# Reading an Antibody Interface on the Sulfur Carrier Protein ThiS

## The target and its site

The target is ThiS, a sulfur carrier protein from Capsulimonas; proteins of this family carry sulfur on their C-terminal glycine for thiamin synthesis. The sequence used here may be one domain of the full protein.

Target sequence: MKIIVNGDERACDEGATIGSFLEGRNLPSKMVVVEYNGEILRRELYGETSLSEGDVLEIVQMMAGG

The binder is an antibody Fv, a heavy and a light variable domain, numbered sequentially along each chain.

Starting design: VH: QVQLVQSGAEVKKPGSSVKVSCKASGGTLSDFAISWVRQAPGQGLEWMGWIIPELGLTNYAQKFQGRVIITADESSNTAYMELNSLKSEDTAVYYCAKQDVKNKPTGRFSLSYVFDIWGQGTMVTVSS VL: DIVLTQTPLSLPVSLGDQASISCRSSQSLSDKYAYKRMHWYLQKPGQSPKLLIYKLSNRASGVPDRFSGSGSGTDFTLKISRVEAEDLGVYFCSQNGFILSITFGAGTKLELK

A model of the two together, with the target as the first chain:
């Protein structure tokens, strides 16, 4: 199925969650901010938030340490 | 009803750091989000980053990544912006601005990306 | 980052004129939320910026209906149907486009001829 991530079309597996999508991209959940369909999502919800065709994600990786 | 009051003007040397405060009144800081926006003399507006205190989340503009730290202190109802490794180009008025947050029962948050209430601004001058 | 280009940088007017300010983005806002990403602010001399138009075309509280915003793709416009003295100042367009970030145009100074 197809979703939009940071303005670009991306393919993802059927049944994918935000958590599994991030894991597949090697993005540690504690190091990102996710906006899911216009709403900022608590990290605790990444694993239970299913992706659907046409979903829009904005994902920003925060800088670790500084 | 919410008001944002910022700390006073600062004069800094290159290479140093500045920490500007933004105290909220008429509302609780954890109920909304704060952005920091700066404006160099005679220039436009430049977004630096935001914090959502209830979530403990920050997001920084790429230009400032690694130099800016935005924090919130619930006990003093105050947000802070710290800018490190100052250069003369960092001379600007620094504003804090409020963004609405709608907290949903599902643990999702709708963040408004518009700035409806602004602090009065803090002039930071970086000169040798 | 998305670059917002405002034209003109200075717009001299007479009171009562219609004014039109352009804001062009370096990339198209290309999703179903695109209309939610364009905003306009007015900054009068010595003041903090004030929200004018949000989510493309909605007027903020207390903003007269002589102000209207429109646009799509990369091209956005703020119009003032009849300029009044209180409308003078610097207008900034703003986008919350990609990567949860916010950018501003360089500003358009609306000033008397």
């Amino acid at each position: 199925m197809k979703i939009i991530v940071n303005g670009d079309e991306r393919a993802c597996d059927e049944g994918a969650t935000i958590g599994s999508f991030l894991e597949g991209r090697n993005l540690p959940s504690k190091m990102v901010v996710v906006e899911y369909n216009g709403e900022i999502l608590r990290r605790e919800l990444y694993g239970e938030t299913s992706l659907s065709e046409g979903d829009v994600l904005e994902i920003v990786q925060m800088m670790a340490g500084g | 009803q919410v008001q944002l009051v910022q700390s006073g003007a600062e004069v800094k040397k290159p290479g140093s750091s500045v920490k500007v405060s933004c105290k909220a009144s008429g509302g609780t800081l954890s109920d909304f989000a704060i952005s920091w926006v700066r404006q160099a003399p005679g220039q436009g507006l430049e977004w630096m980053g935001w914090i959502i205190p209830e979530l403990g989340l920050t997001n920084y503009a790429q230009k400032f990544q690694g130099r800016v730290i935005i924090t919130a202190d619930e006990s003093s109802n105050t947000a802070y912006m710290e800018l490190n490794s100052l250069k003369s180009e960092d001379t600007a008025v620094y504003y804090c601005a409020k963004q609405d947050v709608k907290n949903k029962p599902t643990g999702r948050f709708s963040l408004s990306y518009v700035f409806d209430i602004w602090g009065q601004g803090t002039m930071v001058t970086v000169s040798s | 980052d998305i670059v917002l280009t405002q034209t003109p940088l200075s717009l001299p007017v007479s009171l009562g004129d219609q004014a039109s300010i352009s804001c062009r983005s370096s990339q198209s806002l290309s999703d179903k939320y695109a209309y939610k990403r364009m905003h306009w602010y007015l900054q009068k001399p010595g003041q903090s910026p004030k929200l004018l138009i949000y989510k493309l075309s909605n007027r903020a509280s207390g903003v007269p209906d002589r102000f209207s915003g429109s646009g799509s793709g990369t091209d956005f416009t703020l119009k003032i149907s009849r300029v009044e003295a209180e409308d003078l100042g610097v207008y900034f367009c703003s986008q919350n486009g990609f990567i949860l970030s916010i950018t501003f145009g360089a500003g358009t100074k609306l000033e008397l001829k």

The site combines strand residues, among them target Val33, Glu35, Glu39, Ile40, Glu58 and Val60, with the neighbouring Arg42 and the flexible C-terminal tail around Met63. It is therefore a mixture of greasy surface and charge. In the starting model, heavy Glu54 forms a salt bridge with target Arg42, heavy Lys104 forms one with Glu39, and light Leu100 rests on Val33, Glu35, Glu58 and Val60.

Structures and binding outcomes alike are computed here; nothing has been measured. Each candidate places one or two substitutions in the template, meaning the best design so far, and is compared with it.

## The loop tips: CDR-H3 and CDR-L3

A note on heavy p.Gly107Arg with light p.Phe98Ile: the pair is predicted to weaken affinity for the target. Heavy Gly107, in CDR-H3, makes only slight contact with target Ile40, Arg42 and Leu45, whereas Arg107 lies against Arg42, Glu44 and Leu45. In CDR-L3, light Phe98 covers target Asn6 and Gly7, while Ile98 keeps only Asn6. Light Asp31 gains contact with Val56. Like charges at heavy Arg107 and target Arg42 may repel, but the pair does not show which substitution does the harm. The template is unchanged.

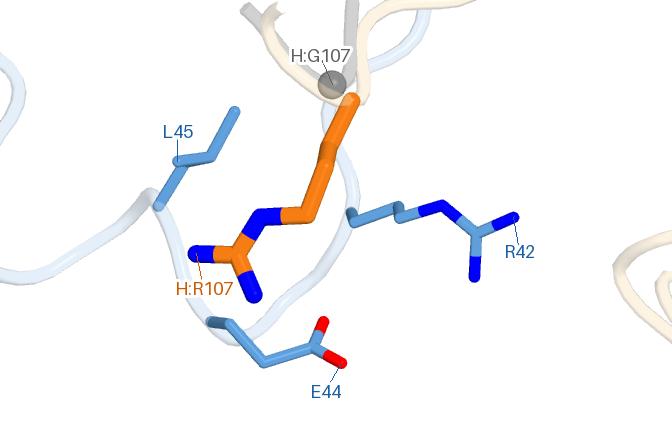
Close-up of heavy p.Gly107Arg, with the old side chain in gray, the new one in orange and target residues Arg42, Glu44 and Leu45 in blue. Each close-up shows one of several predicted models, with close polar atoms joined by dashes; the text follows the consensus of the predictions, so the two can differ.

The takeaway for light p.Leu100Ser is that binding is predicted to deteriorate. Leu100, in CDR-L3, sits against target Val33, Glu35, Glu58 and Val60. Ser100 cannot be placed with confidence, so its contacts are unknown. A small, polar side chain is probably a poor substitute for leucine beside two valines. The template keeps Leu100.

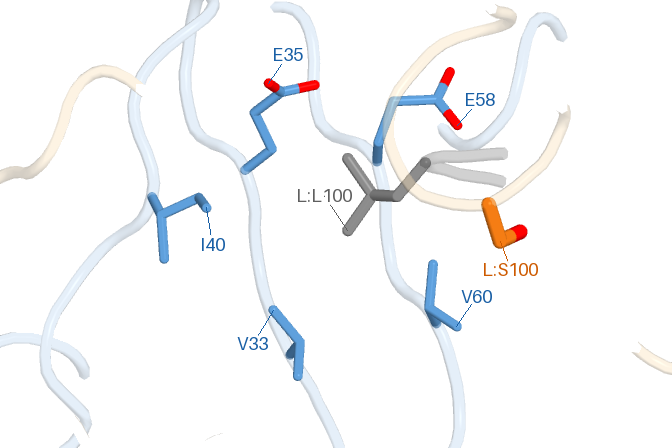
Close-up of light p.Leu100Ser with target residues Val33, Glu35, Ile40, Glu58 and Val60.

## CDR-H2 and the C-terminal tail

For heavy p.Thr58Trp, the predicted call is better. Thr58, in CDR-H2, only grazes target Val33. Trp58 instead covers Met62, and its side chain hydrogen-bonds to the backbone of Met63. The model also loses some contacts: the salt bridges from heavy Glu54 to target Arg42 and from light Arg37 to Glu58, and the packing of heavy Tyr113 on Glu35. The broad aromatic surface laid on methionine plausibly outweighs them. Trp58 enters the template.

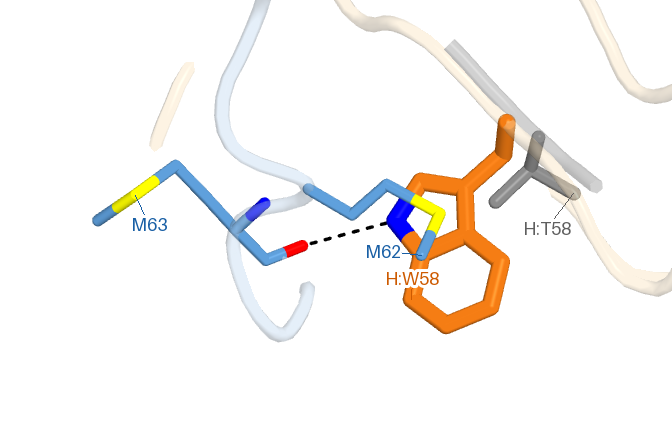
Close-up of heavy p.Thr58Trp with target residues Met62 and Met63.

## CDR-H3 along Glu39, Ile40 and Arg42

The affinity of the heavy p.Phe109Tyr variant is estimated to be close to that of the template. Phe109, in CDR-H3, pairs backbone to backbone with target Ile40 and packs on Arg42. Tyr109 keeps both contacts and adds a hydrogen bond to Arg42. The contacts do not explain why this extra bond brings no predicted gain. Phe109 stays in the template.

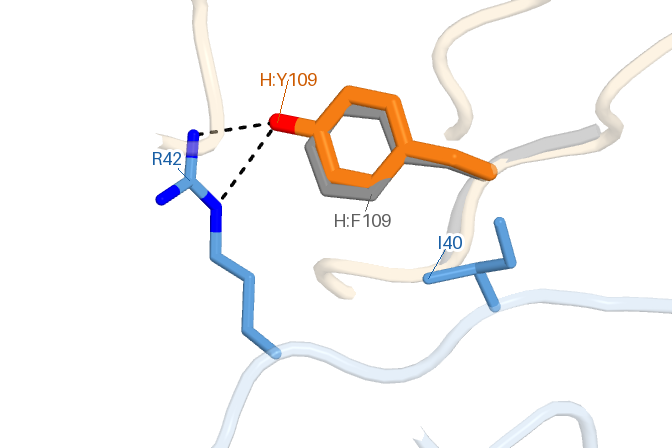
Close-up of heavy p.Phe109Tyr with target residues Ile40 and Arg42.

Next comes light p.Leu100Ile, a substitution predicted to weaken affinity for the target. Back in CDR-L3, Ile100 touches the same four target residues as Leu100: Val33, Glu35, Glu58 and Val60. The contact list therefore cannot account for the loss. Isoleucine matches leucine in size but branches differently, so a poorer fit is one possibility. Leu100 remains.

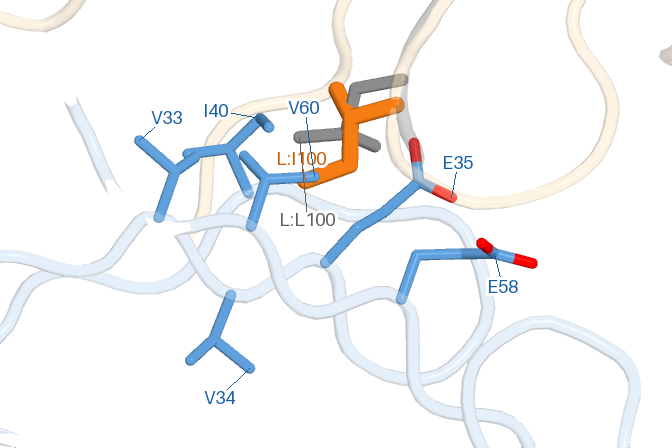
Close-up of light p.Leu100Ile with target residues Val33, Val34, Glu35, Ile40, Glu58 and Val60.

The takeaway for heavy p.Phe109Tyr/p.Ser110Arg is that binding is predicted to improve. Tyr109 again keeps its backbone pairing with target Ile40 and its packing on Arg42, and adds the hydrogen bond to Arg42. Its neighbour Ser110 has no lasting contact with the target, whereas Arg110 forms a salt bridge with Glu39. Heavy Leu55 also comes to rest on Arg42. Since p.Phe109Tyr alone makes no predicted difference, the gain probably depends on Arg110, by itself or together with Tyr109. Both substitutions join the template.

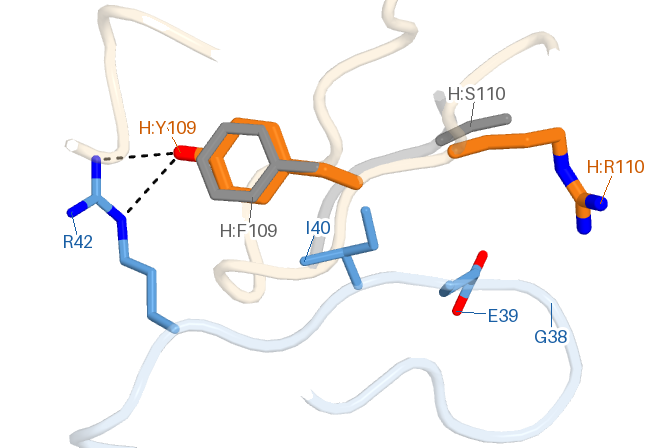
Close-up of heavy p.Phe109Tyr/p.Ser110Arg with target residues Gly38, Glu39, Ile40 and Arg42.

## The Val60 face, from both chains

For heavy p.Asn59Asp with light p.Leu100Val, the predicted call is worse. Heavy Asn59, in CDR-H2, packs on target Val60, but Asp59 merely brushes Met63. Light Val100 holds no steady contact in place of leucine's four. The whole pose shifts: heavy Leu55 and Tyr109 gain Ile40, and light Arg37 gains a salt bridge with Glu35, while Leu55 leaves Arg42, and both the Trp58 hydrogen bond and the Gln65 packing at Met63 disappear. Valine may simply be too short at position 100, though the pairing leaves each substitution's share unknown. Neither is kept.

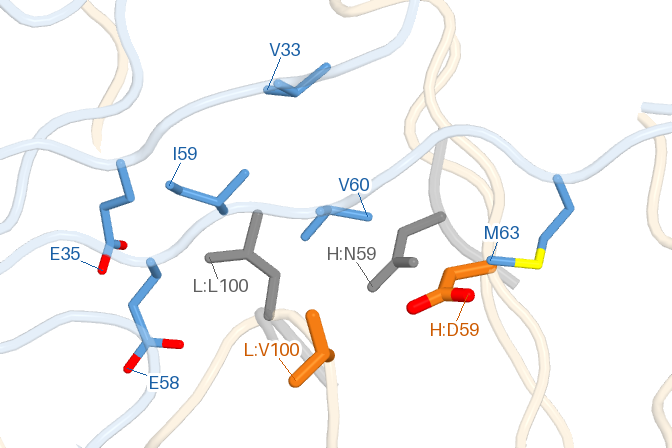
Close-up of light p.Leu100Val and heavy p.Asn59Asp with target residues Val33, Glu35, Glu58, Ile59, Val60 and Met63.

The affinity of the light p.Leu100Phe variant is estimated to be lower than that of the template. Phe100 retains leucine's contacts with target Val33, Glu35, Glu58 and Val60, and also reaches Val34, Ile40 and Ile59. More contact does not bring better predicted binding here; the larger ring may be too bulky for the space. Leu100 stays.

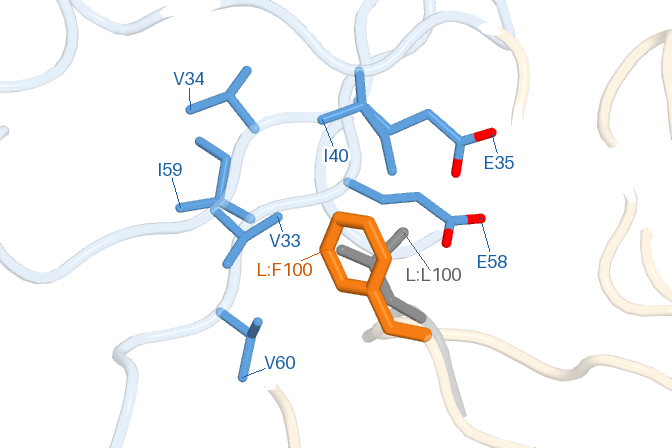
Close-up of light p.Leu100Phe with target residues Val33, Val34, Glu35, Ile40, Glu58, Ile59 and Val60.

## CDR-H2 over Val33, Arg43 and Met62

A note on heavy p.Leu57Phe: it is predicted to improve affinity for the target. Leu57, in CDR-H2 next to Trp58, packs on target Val33 and Met62. Phe57 holds both and extends to Ile40 and Arg43. The larger aromatic side chain probably covers more of this mostly greasy patch. Phe57 enters the template.

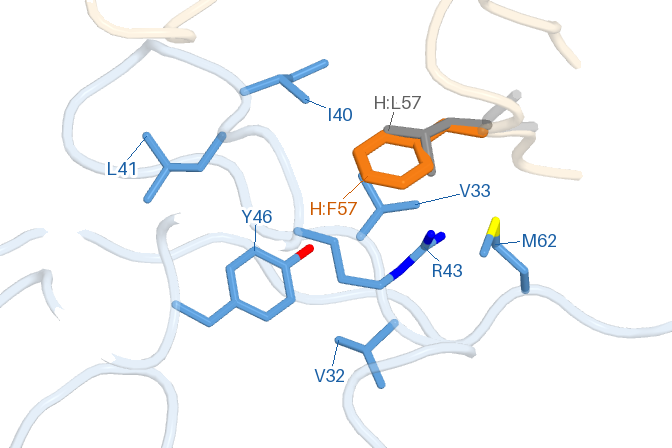
Close-up of heavy p.Leu57Phe with target residues Val32, Val33, Ile40, Leu41, Arg43, Tyr46 and Met62.

The takeaway for heavy p.Phe57Leu/p.Trp58Ile is that binding is predicted to deteriorate by a large margin. Leu57 retains only target Val33, giving up Ile40, Arg43 and Met62. Ile58 has no steady contact, so the tryptophan's packing on Met62 and its hydrogen bond to the Met63 backbone are both gone. Losing two neighbouring aromatic side chains likely uncovers much of the patch, but the separate contributions cannot be told. The template keeps Phe57 and Trp58.

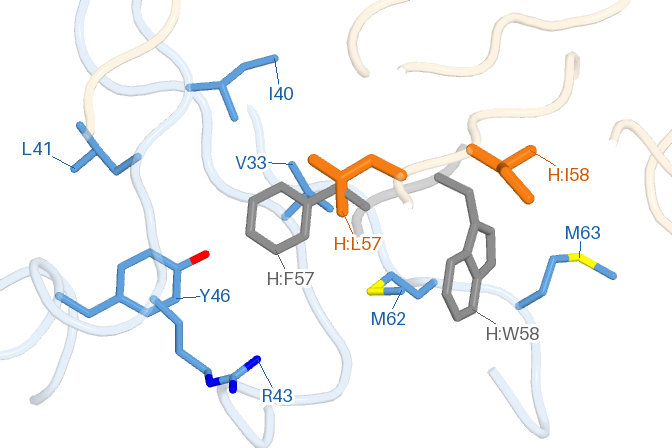
Close-up of heavy p.Phe57Leu/p.Trp58Ile with target residues Val33, Ile40, Leu41, Arg43, Tyr46, Met62 and Met63.

For heavy p.Phe57Glu, the predicted call is much worse. Glu57 still packs on target Val33, Arg43 and Met62, and it gains a salt bridge with Arg43, but it loses Ile40. Elsewhere, light Lys32 loses its hydrogen bond to the backbone of Gly54. A charged group set against valine and methionine probably costs more than the salt bridge returns. Phe57 stays.

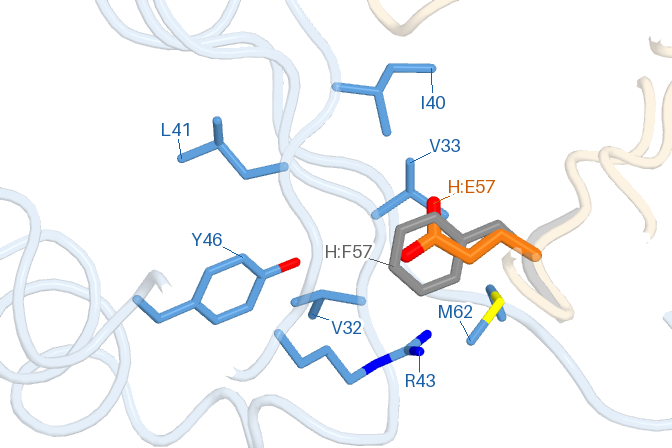
Close-up of heavy p.Phe57Glu with target residues Val32, Val33, Ile40, Leu41, Arg43, Tyr46 and Met62.

## CDR-H3 opposite Glu39 and Arg42

The affinity of the heavy p.Arg108Tyr/p.Tyr109Met variant is estimated to be far lower than that of the template. Arg108 packs on target Tyr36, Glu39 and Leu41 and forms a salt bridge with Glu39. Tyr108 keeps the packing and adds Leu45, but has no charge to offer Glu39. Met109 preserves the backbone pairing with Ile40 and packs there, yet loses both side-chain contacts with Arg42. Nearby contacts rearrange too: heavy Asn103 now hydrogen-bonds to Arg42, while Phe57 gives up Ile40 and Arg43 for Val60. The lost charge pairing may matter, but the two changes are not separated. Neither is adopted.

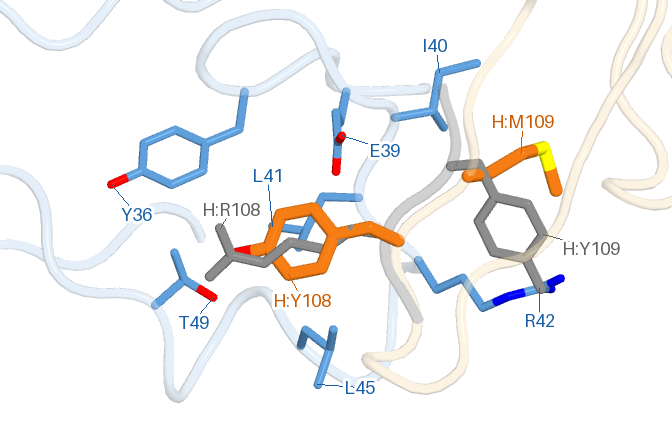
Close-up of heavy p.Arg108Tyr/p.Tyr109Met with target residues Tyr36, Glu39, Ile40, Leu41, Arg42, Leu45 and Thr49.

Heavy p.Arg108Leu/p.Tyr109Arg alters the same two positions, and is predicted to weaken affinity for the target severely. Neither Leu108 nor Arg109 can be located reliably in the model, so no new contacts can be described. Leucine, being uncharged, cannot replace the salt bridge from Arg108 to target Glu39, which may be part of the reason. Again the pair cannot be divided, and the template keeps Arg108 and Tyr109.

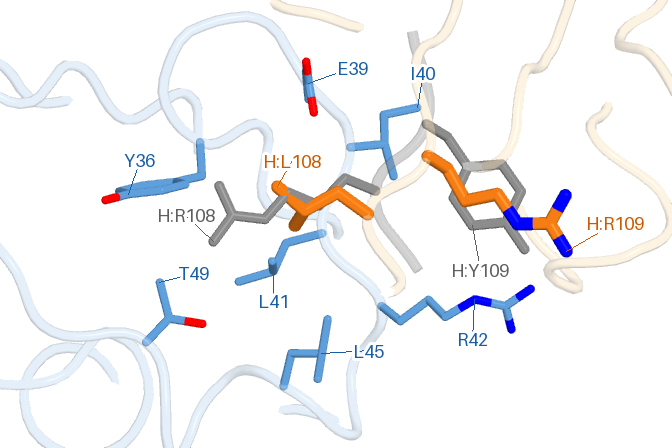
Close-up of heavy p.Arg108Leu/p.Tyr109Arg with target residues Tyr36, Glu39, Ile40, Leu41, Arg42, Leu45 and Thr49.

## CDR-L3 at Glu58, with CDR-H3 and CDR-H2

The takeaway for heavy p.Val101Leu with light p.Ile99Ser is that binding is predicted to improve. At heavy position 101, in CDR-H3, neither valine nor leucine has a steady target contact. In CDR-L3, light Ile99 hydrogen-bonds to target Glu58 through its own backbone and packs on Val60; Ser99 keeps the bond and drops the packing. Light Lys32 also loses its contacts with Gly54 and Val56. With contacts only lost, the interface does not explain the gain, nor which substitution supplies it. Both enter the template.

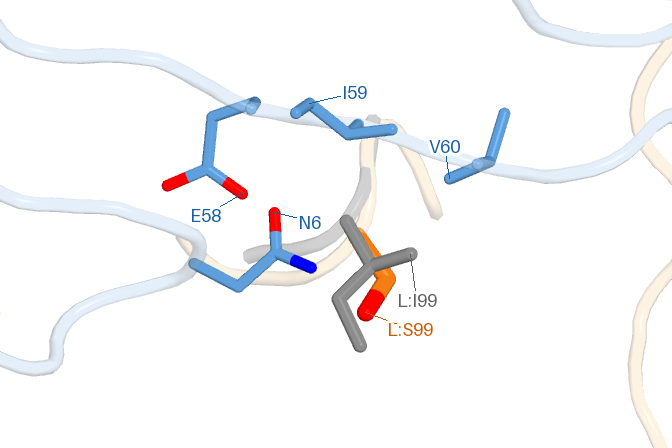
Close-up of light p.Ile99Ser with target residues Asn6, Glu58, Ile59 and Val60.

For heavy p.Gly107Leu with light p.Ser99Ile, the predicted call is much worse. Leu107 keeps glycine's backbone pairing with target Arg42 and adds packing on Arg42 and Leu45. Ile99 keeps the backbone bond to Glu58 and packs on Glu58, Ile59 and Val60, while light Leu100 loses Glu58. Contacts are mostly gained, so they do not explain the drop; added bulk at one or both positions may be poorly tolerated. Gly107 and Ser99 stay.

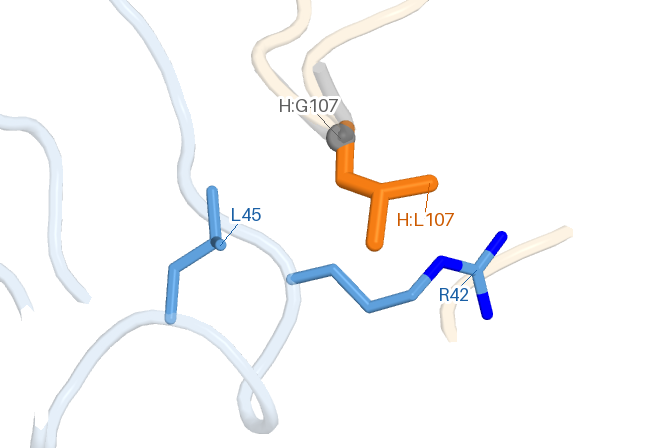
Close-up of heavy p.Gly107Leu with target residues Arg42 and Leu45.

The affinity of the variant with heavy p.Phe57Glu and light p.Leu100Val is estimated to be far lower than that of the template. Glu57 forms its salt bridge with target Arg43 and touches Val33 and Met62, but not Ile40. Val100 again lacks a steady contact. Light Phe98 moves onto Val33, Val34 and Glu35, and Ser99 loses its backbone bond to Glu58. Charge on the greasy patch is a likely factor, since p.Phe57Glu alone also carries a large predicted penalty; the share due to Val100 is unclear. Neither substitution is kept.

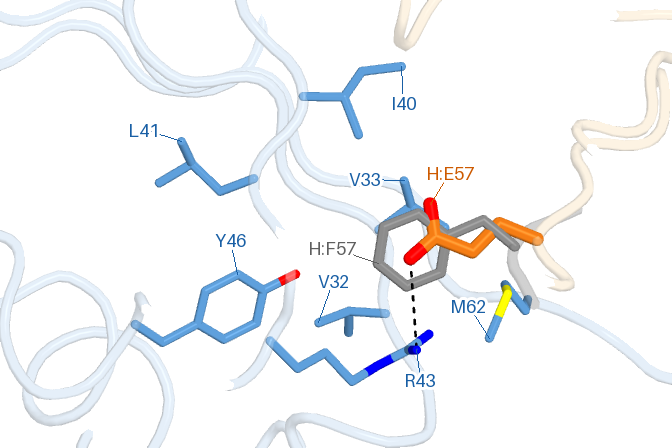
Close-up of heavy p.Phe57Glu with target residues Val32, Val33, Ile40, Leu41, Arg43, Tyr46 and Met62.

## The complete interface

The best design overall is thus the template with heavy p.Leu57Phe, p.Thr58Trp, p.Val101Leu, p.Phe109Tyr and p.Ser110Arg, and light p.Ile99Ser. Its affinity is predicted to be far higher than that of the starting design.

Final design: VH: QVQLVQSGAEVKKPGSSVKVSCKASGGTLSDFAISWVRQAPGQGLEWMGWIIPELGFWNYAQKFQGRVIITADESSNTAYMELNSLKSEDTAVYYCAKQDLKNKPTGRYRLSYVFDIWGQGTMVTVSS VL: DIVLTQTPLSLPVSLGDQASISCRSSQSLSDKYAYKRMHWYLQKPGQSPKLLIYKLSNRASGVPDRFSGSGSGTDFTLKISRVEAEDLGVYFCSQNGFSLSITFGAGTKLELK

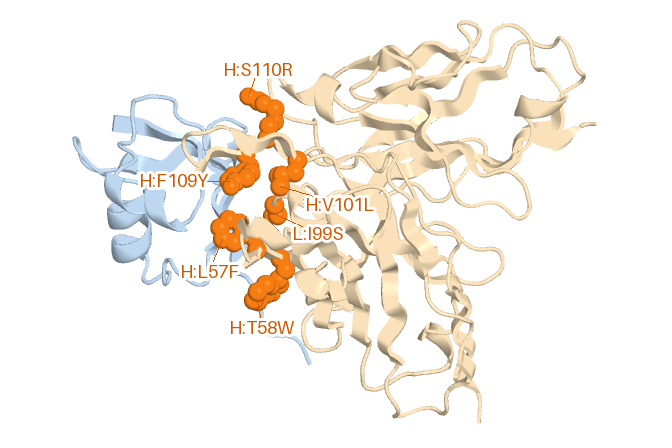
The whole final complex, with the target in pale blue, the binder in pale orange and the side chains that differ from the start as orange spheres.

## What this target wants from a binder

The predictions favor large aromatic side chains in CDR-H2: phenylalanine at heavy 57, over target Val33, Ile40, Arg43 and Met62, and tryptophan at heavy 58, against the Met62 and Met63 tail. Glutamate at 57 is best avoided, even though it can pair with Arg43.

In CDR-H3, they favor positive charge facing Glu39. Arg110 arrives with a gain, and both pairs that remove Arg108 fare far worse, although their partner changes at 109 share the doubt. Lys104 also pairs with Glu39 but is never varied. At 109, phenylalanine and tyrosine look equivalent when exchanged alone. Glycine seems the safest choice at 107, since arginine and leucine there appear only in losing pairs.

In the light chain, leucine at 100 is the clearest preference: serine, isoleucine and phenylalanine are each predicted to be worse alone, and valine appears only in losing pairs. Serine at 99 looks favorable, but it has only been tested alongside other changes. Finally, a longer contact list is no guarantee of stronger predicted binding: Phe100 gains contacts and still loses ground.